User: A phenylalanine, set on a strand between two leucines, stands out at this site on a leucine-rich repeat domain-containing protein from Leptospira borgpetersenii.

The target sequence is MGRHIRTLPKEIVQLQRLQDLFLSGNRFIKLPKEIGQLQNLRELDLSENQLTNLPNEIGQLQNLRELDLSENNFSPQERKKIQNLLPNCEITWDK

The starting nanobody is QVQLQESGGGLVQPGGSLRLSCAASGTTFNNRQVGWYRQAPGKERELVASIYSVDFTLYAESVEGRFTISRDNVKNTLYLQMNSLKPEDTAMYYCRDYVRKSWGQGTQVTVSS

The two are predicted to dock like this:
């Protein structure tokens, strides 16, 4: 099995003007806290990964309107935590 | 209306190369996240490569070092250069315009010994 567990390169934060980020199907197990620096993000697609949590810094994305977290491995407790961090964001948990 | 048309697939021997193209009409790829996905029979669709800007690309680990995504903004065409092909790369390959959430019809790549 050539399965690789991936981490999003920190260099993505150089794209401060980015409004849409689509990372579906990348086998990520975690995101760097630097994701919170992408303050202009409005849509983030993290579906079809292996995430069990997100960094608390996800809550810094106060302009985020849509977040797709479907087909990951989030517990009910982590789902509640994320919803509290992003109270105005439409979060997709299930397809 | 937006249309995406993939081409360049085919049957190739292991170790061979193919160059996939995706032509767009009704939209431009300029300054957008665009990418290639693939789906093998009985498997879920997976990301192969994505290009976000001239200086930022992301590859699935299984293809890194072998595949290269690029685009030609003048021709409004997205490319995938696939080298050192393996049977595991056999799949239908699709391009995607993430802003329009559009898919192409797909082009079949078959790598067999």
């Amino acid at each position: 099995m050539g399965r690789h567990i991936r981490t999003l390169p920190k260099e993505i934060v150089q794209l401060q003007r980015l409004q849409d980020l689509f990372l579906s199907g990348n086998r990520f197990i975690k995101l760097p806290k630097e994701i919170g620096q992408l303050q202009n993000l409005r849509e983030l697609d993290l579906s079809e990964n292996q995430l069990t949590n997100l960094p608390n810094e996800i809550g810094q994305l106060q302009n985020l309107r849509e977040l797709d977290l479907s087909e990951n491995n989030f517990s009910p407790q982590e789902r509640k935590k994320i919803q509290n961090l992003l109270p105005n964001c439409e979060i997709t948990w299930d397809k | 209306q937006v249309q995406l048309q993939e081409s360049g697939g085919g049957l190739v021997q292991p170790g061979g190369s193919l160059r996939l193209s995706c032509a767009a009409s009704g939209t431009t790829f300029n300054n957008r996240q665009v990418g290639w996905y693939r789906q093998a029979p009985g498997k879920e669709r997976e990301l192969v490569a994505s290009i976000y800007s001239v200086d930022f690309t992301l590859y699935a680990e299984s293809v890194e070092g072998r595949f290269t995504i690029s685009r030609d903004n003048v021709k409004n065409t997205l490319y995938l250069q696939m080298n050192s092909l393996k049977p595991e790369d056999t799949a239908m390959y699709y391009c995607r315009d993430y802003v329009r959430k559009s898919w192409g019809q797909g082009t079949q790549v078959t790598v067999s010994s």

How should I read the results?

Advisor: Every structure and binding effect here is predicted by computation, not measured in a laboratory. Numbering runs sequentially along each chain, with no antibody scheme. Each mutant is compared with the parent sequence, meaning the best design so far.

User: What does Y59→M do in the binder's CDR2?

Advisor: Predicted binding is essentially unchanged, and the parent sequence stays. A flexible thioether replaces an aromatic ring, but neither version settles into a reliable position on the target, so there are no contacts to compare.

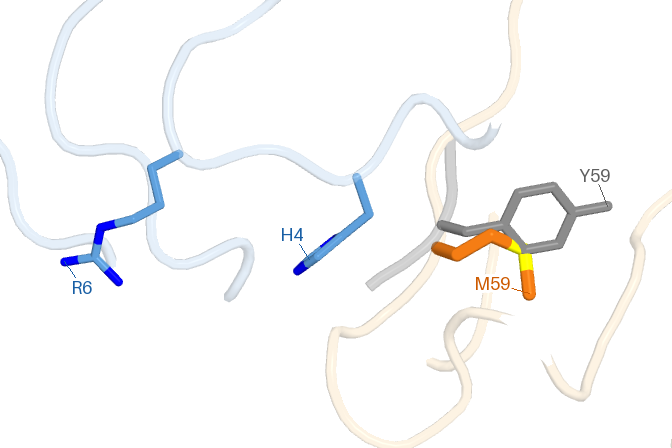
Y59→M near target H4 and R6, with the old side chain gray, the new one orange and target residues blue. The close-ups each come from a single predicted structure, whose polar contacts are dashed; the discussion ignores those that don't recur across predictions.

User: And F56→Y/K101→R?

Advisor: This mutant underperforms in silico and is dropped. Both edits are conservative, adding a hydroxyl in CDR2 and keeping a positive charge in CDR3. With docking uncertain before and after, contacts cannot explain the decline.

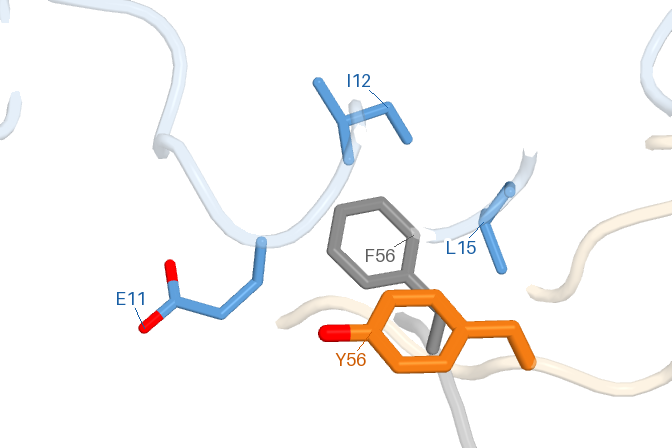
F56→Y beside target E11, I12 and L15.

User: What about N31→G/D55→N/V99→R, one edit in each CDR?

Advisor: The modelled interaction gets stronger, and this becomes the parent sequence. The binder now adopts a defined pose, in which its R99 lies against target D20 and F22 and forms salt bridges with target D20 and E43. Binder N55 only grazes target Q14, and G31 has no consistent partner. Arginine plausibly suits an aromatic ring bordered by acids, though any of the three edits could contribute.

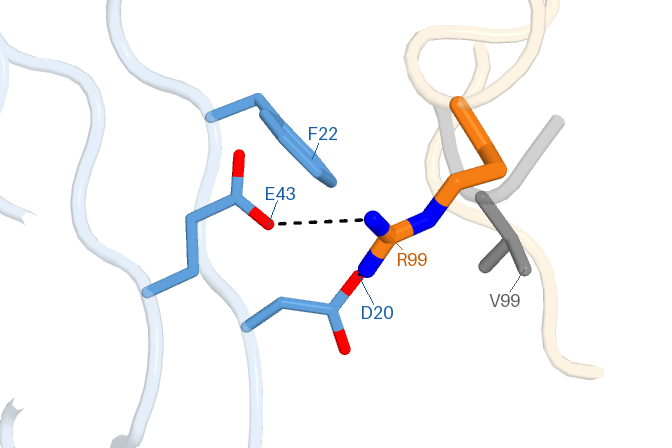
V99→R with target D20, F22 and E43.

User: How does S53→R/F56→D fare?

Advisor: Predicted binding is sharply reduced. In the parent sequence, F56 rests against E11, I12 and L15 on a helical stretch of the target, while S53 brushes that same leucine. The mutant has no dependable placement, perhaps because two charged side chains are costly to bury against a largely hydrophobic patch.

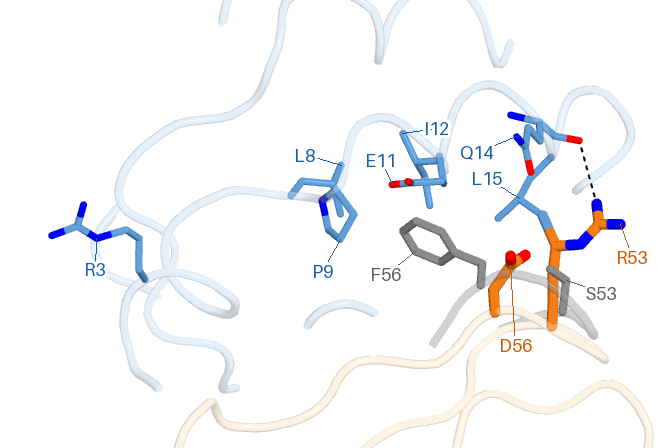
S53→R and F56→D near target residues including E11, I12 and L15.

User: What happens with Y52→D/T57→F/Y98→F?

Advisor: The mutant is predicted to bind much more weakly, and its pose becomes uncertain. Binder Y52 normally covers target L21 and L23 and hydrogen-bonds to the backbone of target F22, a residue that binder Y98 also touches. Binder T57 makes no lasting contact. Aspartate facing leucines is a likely liability, but its effect is not isolated.

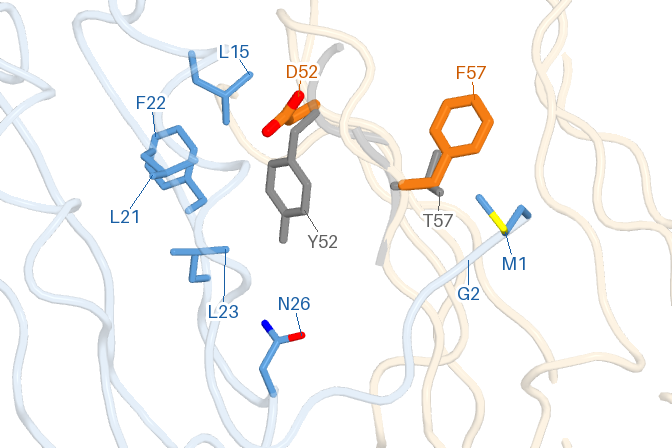
Y52→D and T57→F laid onto the parent sequence's pose, near target L21, F22 and L23.

User: And F56→L/Y98→S?

Advisor: The pair is computed to be unfavorable. It removes the ring lying on the target helix and the ring meeting target F22, and no clear binding arrangement remains. Leucine keeps the hydrophobic character, but the two smaller side chains probably cover too little surface.

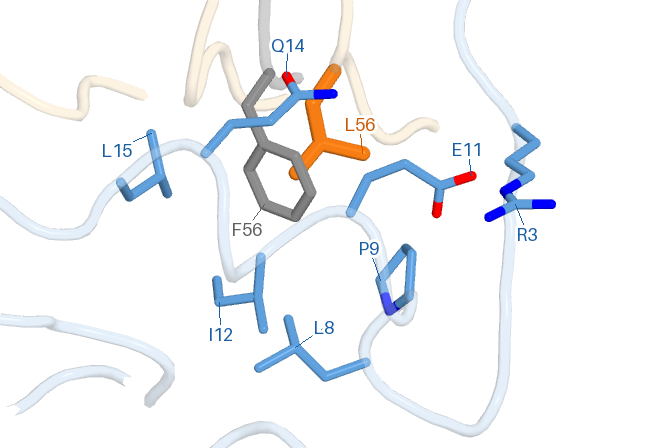
F56→L among target residues including P9, E11, I12 and L15.

User: What does Y98→F do alone?

Advisor: Predicted binding is improved, and the edit joins the parent sequence. Either ring sits against target F22, so the hydroxyl is unnecessary for that contact and may be awkward to bury. Elsewhere, binder Y52 gains contact with target L15, while binder R99 stops pressing against target D20 but keeps the salt bridge. A small resettling of the interface may therefore contribute.

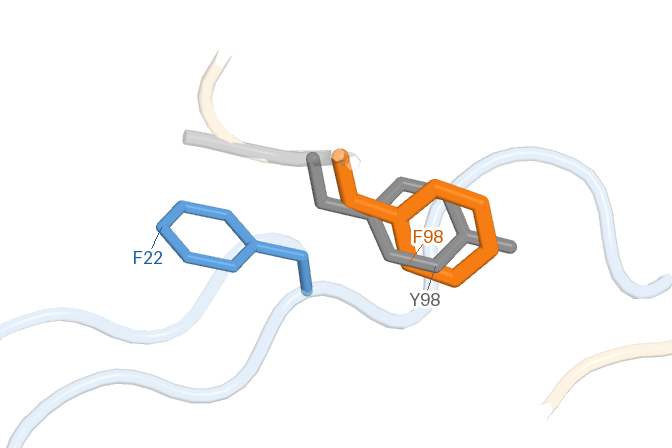
Y98→F beside target F22.

User: What comes of Y52→R/L58→P/F98→R?

Advisor: The modelled interaction gets far weaker, with no settled pose. Before the edits, binder Y52 contacts target L15, L21 and L23, binder L58 meets target P9 and F28, and binder F98 meets target F22. Arginines bring charge to two nonpolar contacts, and proline may distort the CDR2 backbone, so there are several plausible causes.

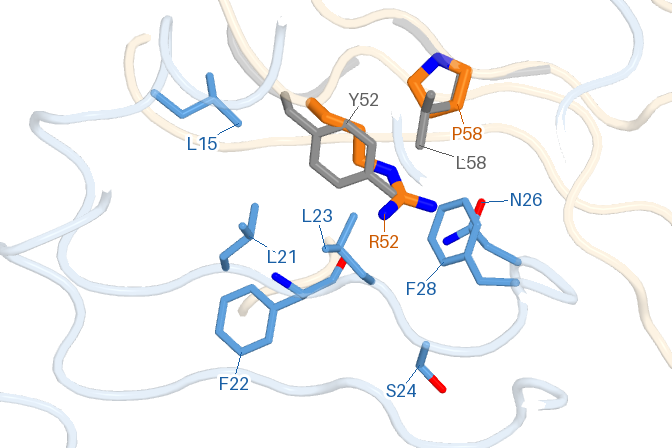
Y52→R and L58→P laid onto the parent sequence's pose, near target L15, L21, L23 and F28.

User: How about N30→R/F98→L?

Advisor: This mutant is predicted to bind more weakly. Binder position 30, in CDR1, has no regular partner with either side chain. L98 only skims target F22, where phenylalanine sits snugly, suggesting that a broad ring serves this spot better than a smaller hydrophobic group.

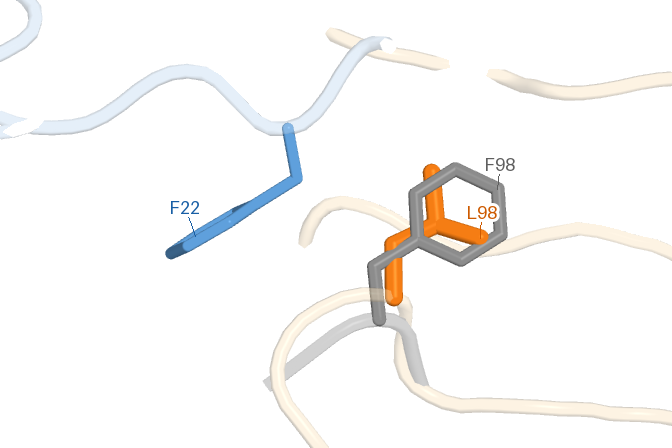
F98→L next to target F22.

User: And Y52→L/N55→Q/L58→R?

Advisor: It underperforms heavily in silico and cannot be placed reliably. Binder N55 has only a glancing contact with target Q14 to lose. More likely culprits are the loss of tyrosine's reach and hydrogen-bonding hydroxyl at 52, and the arrival of a charge where binder L58 meets target P9 and F28.

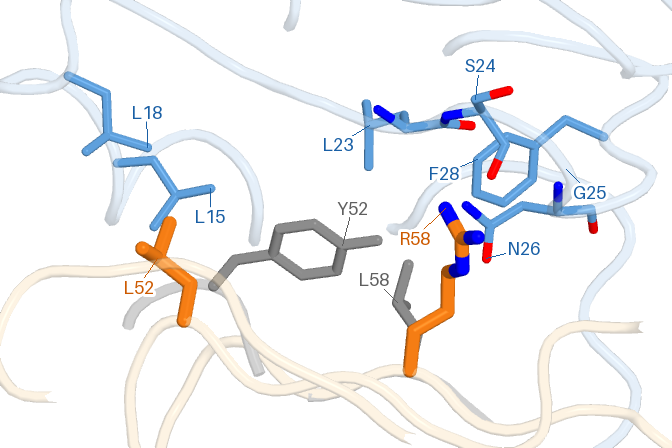
Y52→L and L58→R laid onto the parent sequence's pose, near target L15, L23 and F28.

User: What is the effect of N30→R/S53→T?

Advisor: Predicted binding is about the same, so neither edit is kept. Binder R30 again finds no steady partner. Threonine's extra methyl group turns a light touch on target L15 into a fuller contact, but that added contact brings no evident net benefit.

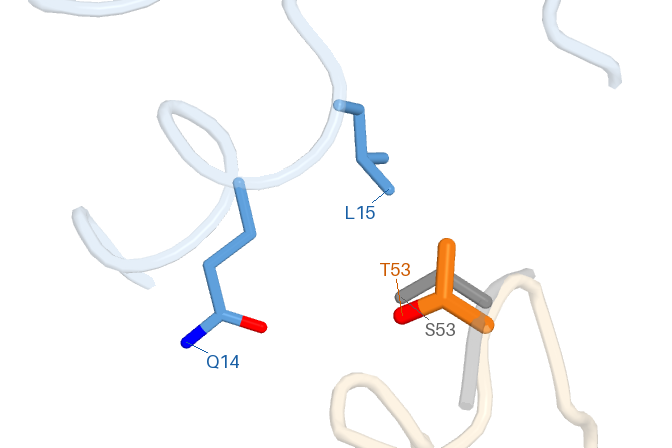
S53→T beside target Q14 and L15.

User: What about S53→P/L58→S?

Advisor: These edits are computed to be strongly unfavorable, and the docking becomes ambiguous. Serine at 58 is probably too small and polar to replace leucine against target P9 and F28. Binder S53 hardly reaches target L15, but proline there could bend the loop right beside binder Y52.

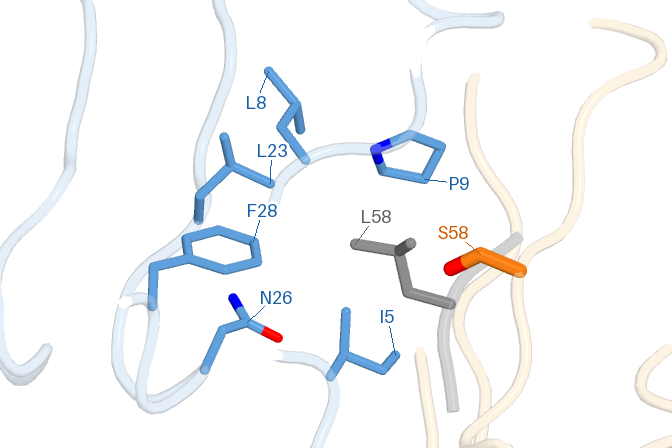
L58→S near target residues including P9 and F28.

User: How does Q33→E/Y52→P compare?

Advisor: Predicted binding is greatly reduced, and the binder shifts. Its Q33, in CDR1, normally hydrogen-bonds to the backbone of target D20 and F22 and leans on target L21. E33 merely rests against target F22, perhaps because glutamate lacks the amide's hydrogen-bond donor. Binder P52 still contacts target L21 and L23 and makes a backbone-to-backbone hydrogen bond with target F22, but misses target L15. Binder S53 picks up target L18, while binder F56 loses target E11.

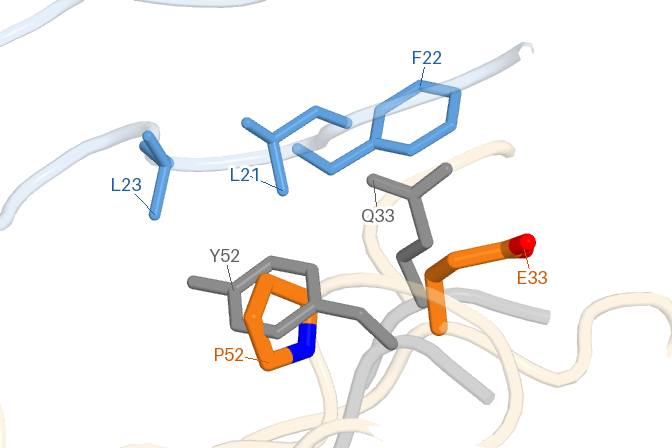
Q33→E and Y52→P by target L21, F22 and L23, with the old binder laid onto the new pose.

User: And Q33→N/Y52→I/F56→V?

Advisor: The modelled interaction weakens greatly, leaving no trustworthy pose. All three side chains shrink. Asparagine keeps the amide but may fall short of the target backbone, and isoleucine lacks tyrosine's ring and hydroxyl. Valine is unlikely to span target L8, P9, E11, I12 and L15 as binder F56 does.

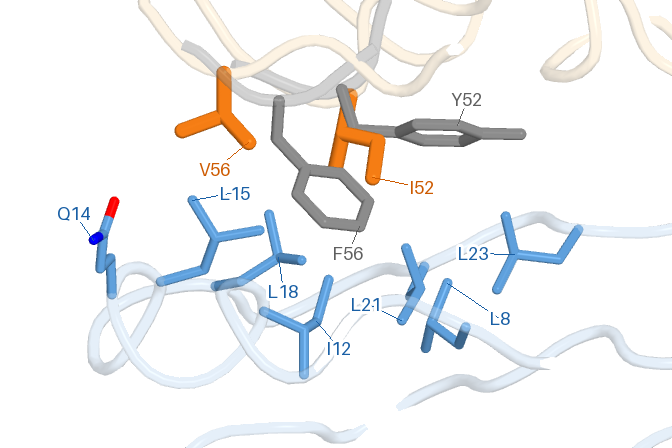
Y52→I and F56→V amid target residues including I12, L15, L21 and L23.

User: What does Q33→I/L58→P/F98→Y give?

Advisor: A mutant predicted to bind far more weakly, with its position unresolved. Isoleucine cannot make glutamine's side-chain hydrogen bonds to the target strand, and proline replaces the leucine facing target P9 and F28. Tyrosine at 98 is less favorable but supports docking in an earlier design, so the other edits probably account for much of the loss.

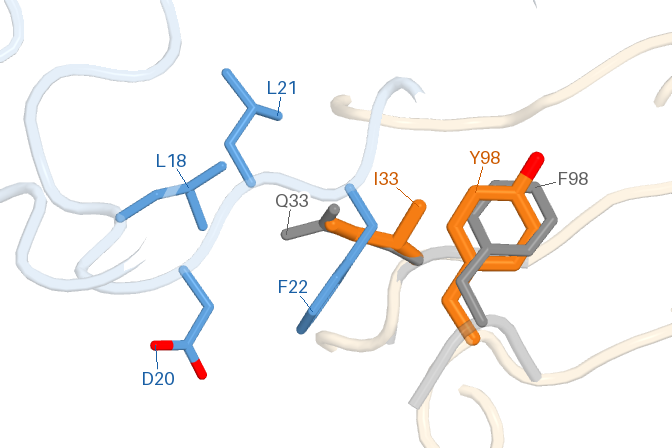
Q33→I and F98→Y laid onto the parent sequence's pose, near target D20, L21 and F22.

User: What happens with V34→M/V54→A?

Advisor: The mutant outperforms the parent sequence in silico and takes its place. Neither binder position holds a steady contact with the target, before or after, so contacts do not explain the gain. The edits might adjust how CDR1 and CDR2 present Q33, Y52 and F56, but that is conjecture.

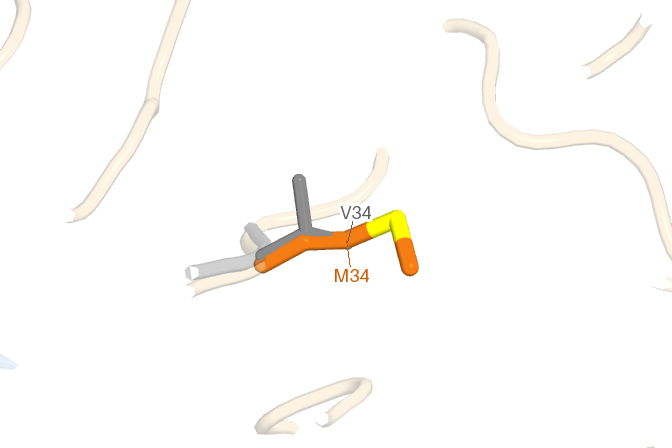
V34→M, with no target residue close enough to be drawn.

User: How about S50→N/R99→N?

Advisor: Predicted binding falls steeply. Binder position 50 just brushes target N26 either way. At 99, asparagine gives up arginine's salt bridge to target D20 and most of its contact with target F22, suggesting that both charge and length matter. Binder Q33 gains contact with target F22, evidently without compensating.

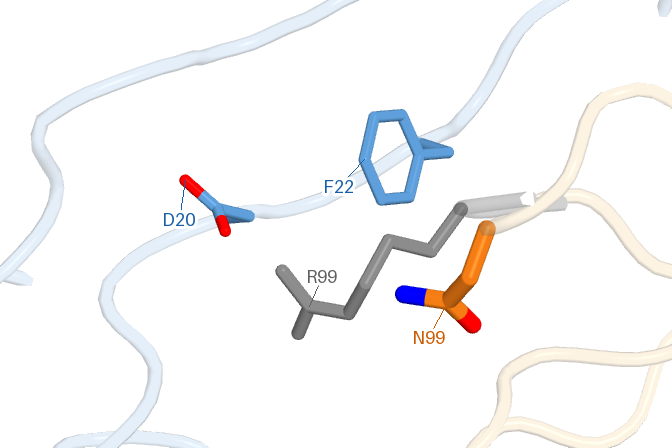
R99→N with target D20 and F22.

User: And F56→K/F98→L?

Advisor: The combination is computed to be highly unfavorable, and the pose moves. Binder K56 meets target Q14 and L15, abandoning phenylalanine's contacts with target P9, E11 and I12, while binder L98 scarcely reaches target F22. Binder Y52 loses its hydrogen bond to the target backbone, and Q33 trades side-chain packing with target L21 for F22. Binder Y37 newly touches and hydrogen-bonds to target N26, apparently too little to offset losing both rings.

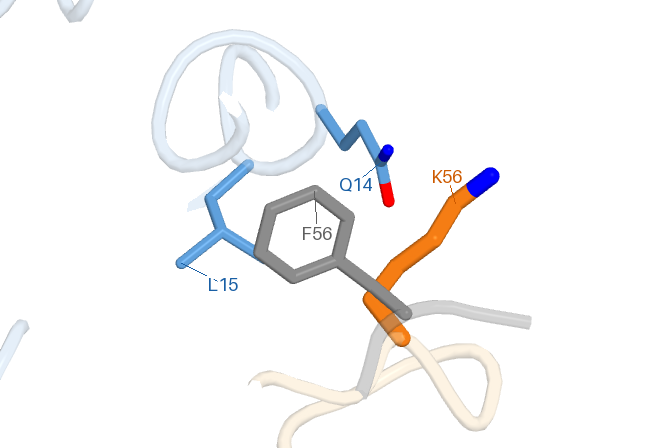
F56→K near target Q14 and L15, with the old binder laid onto the new pose.

User: What about Q33→M/Y59→Q/F98→Y?

Advisor: The modelled interaction gets much weaker, and no convincing pose emerges. Binder Y59 has only a marginal contact with target R6, and Y98 restores the less favored hydroxyl near target F22. Methionine resembles glutamine in length but lacks its amide, so lost hydrogen bonds to the target strand are a reasonable, though unisolated, explanation.

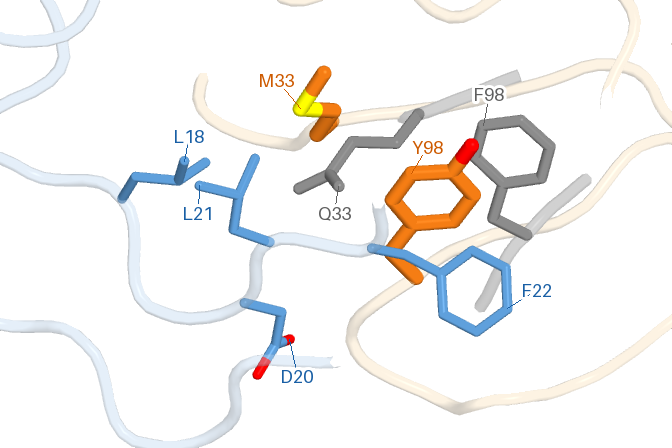
Q33→M and F98→Y near target L18, D20, L21 and F22.

User: Which design is best overall, and what does this target want from a binder?

Advisor: The best carries N31→G/V34→M/V54→A/D55→N/Y98→F/V99→R. It is predicted to bind far more tightly than the starting nanobody, through a confidently modelled interface.

Its sequence is QVQLQESGGGLVQPGGSLRLSCAASGTTFNGRQMGWYRQAPGKERELVASIYSANFTLYAESVEGRFTISRDNVKNTLYLQMNSLKPEDTAMYYCRDFRRKSWGQGTQVTVSS

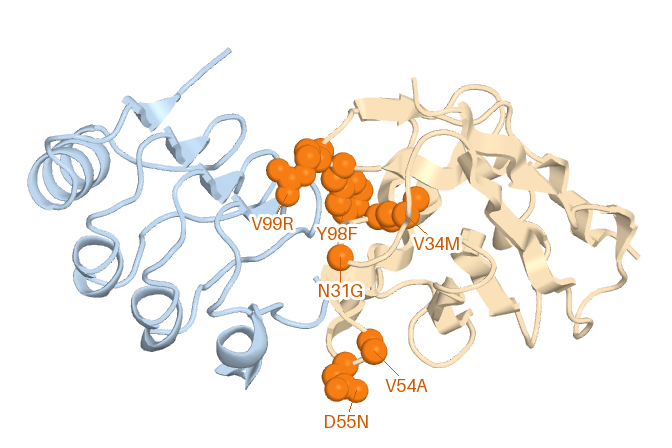
The whole final complex, with the target pale blue, the binder pale orange and side chains that differ from the start as orange spheres.

The predictions favor a binder that surrounds target F22, engaging both its ring and its backbone. In CDR3, that means phenylalanine at 98, preferred over tyrosine in a direct comparison, and a long, positive arginine at 99 that touches target F22 and pairs with target D20. The target backbone is held by the amide of binder Q33 and by binder Y52, whose ring also covers target L15, L21, F22 and L23.

Beside this core, the predictions favor hydrophobic side chains: binder F56 across target P9, E11, I12 and L15, and binder L58 against target P9. The binder's framework residue E61 contacts target H4, though no edit probes it.

They disfavor replacing Q33, shrinking or charging the aromatic residues at 52, 56 and 98, putting proline or polar side chains at 58, and swapping R99 for a short neutral residue. Most of those warnings come from combined edits, so they describe the preferred pattern more securely than the cost of any one substitution.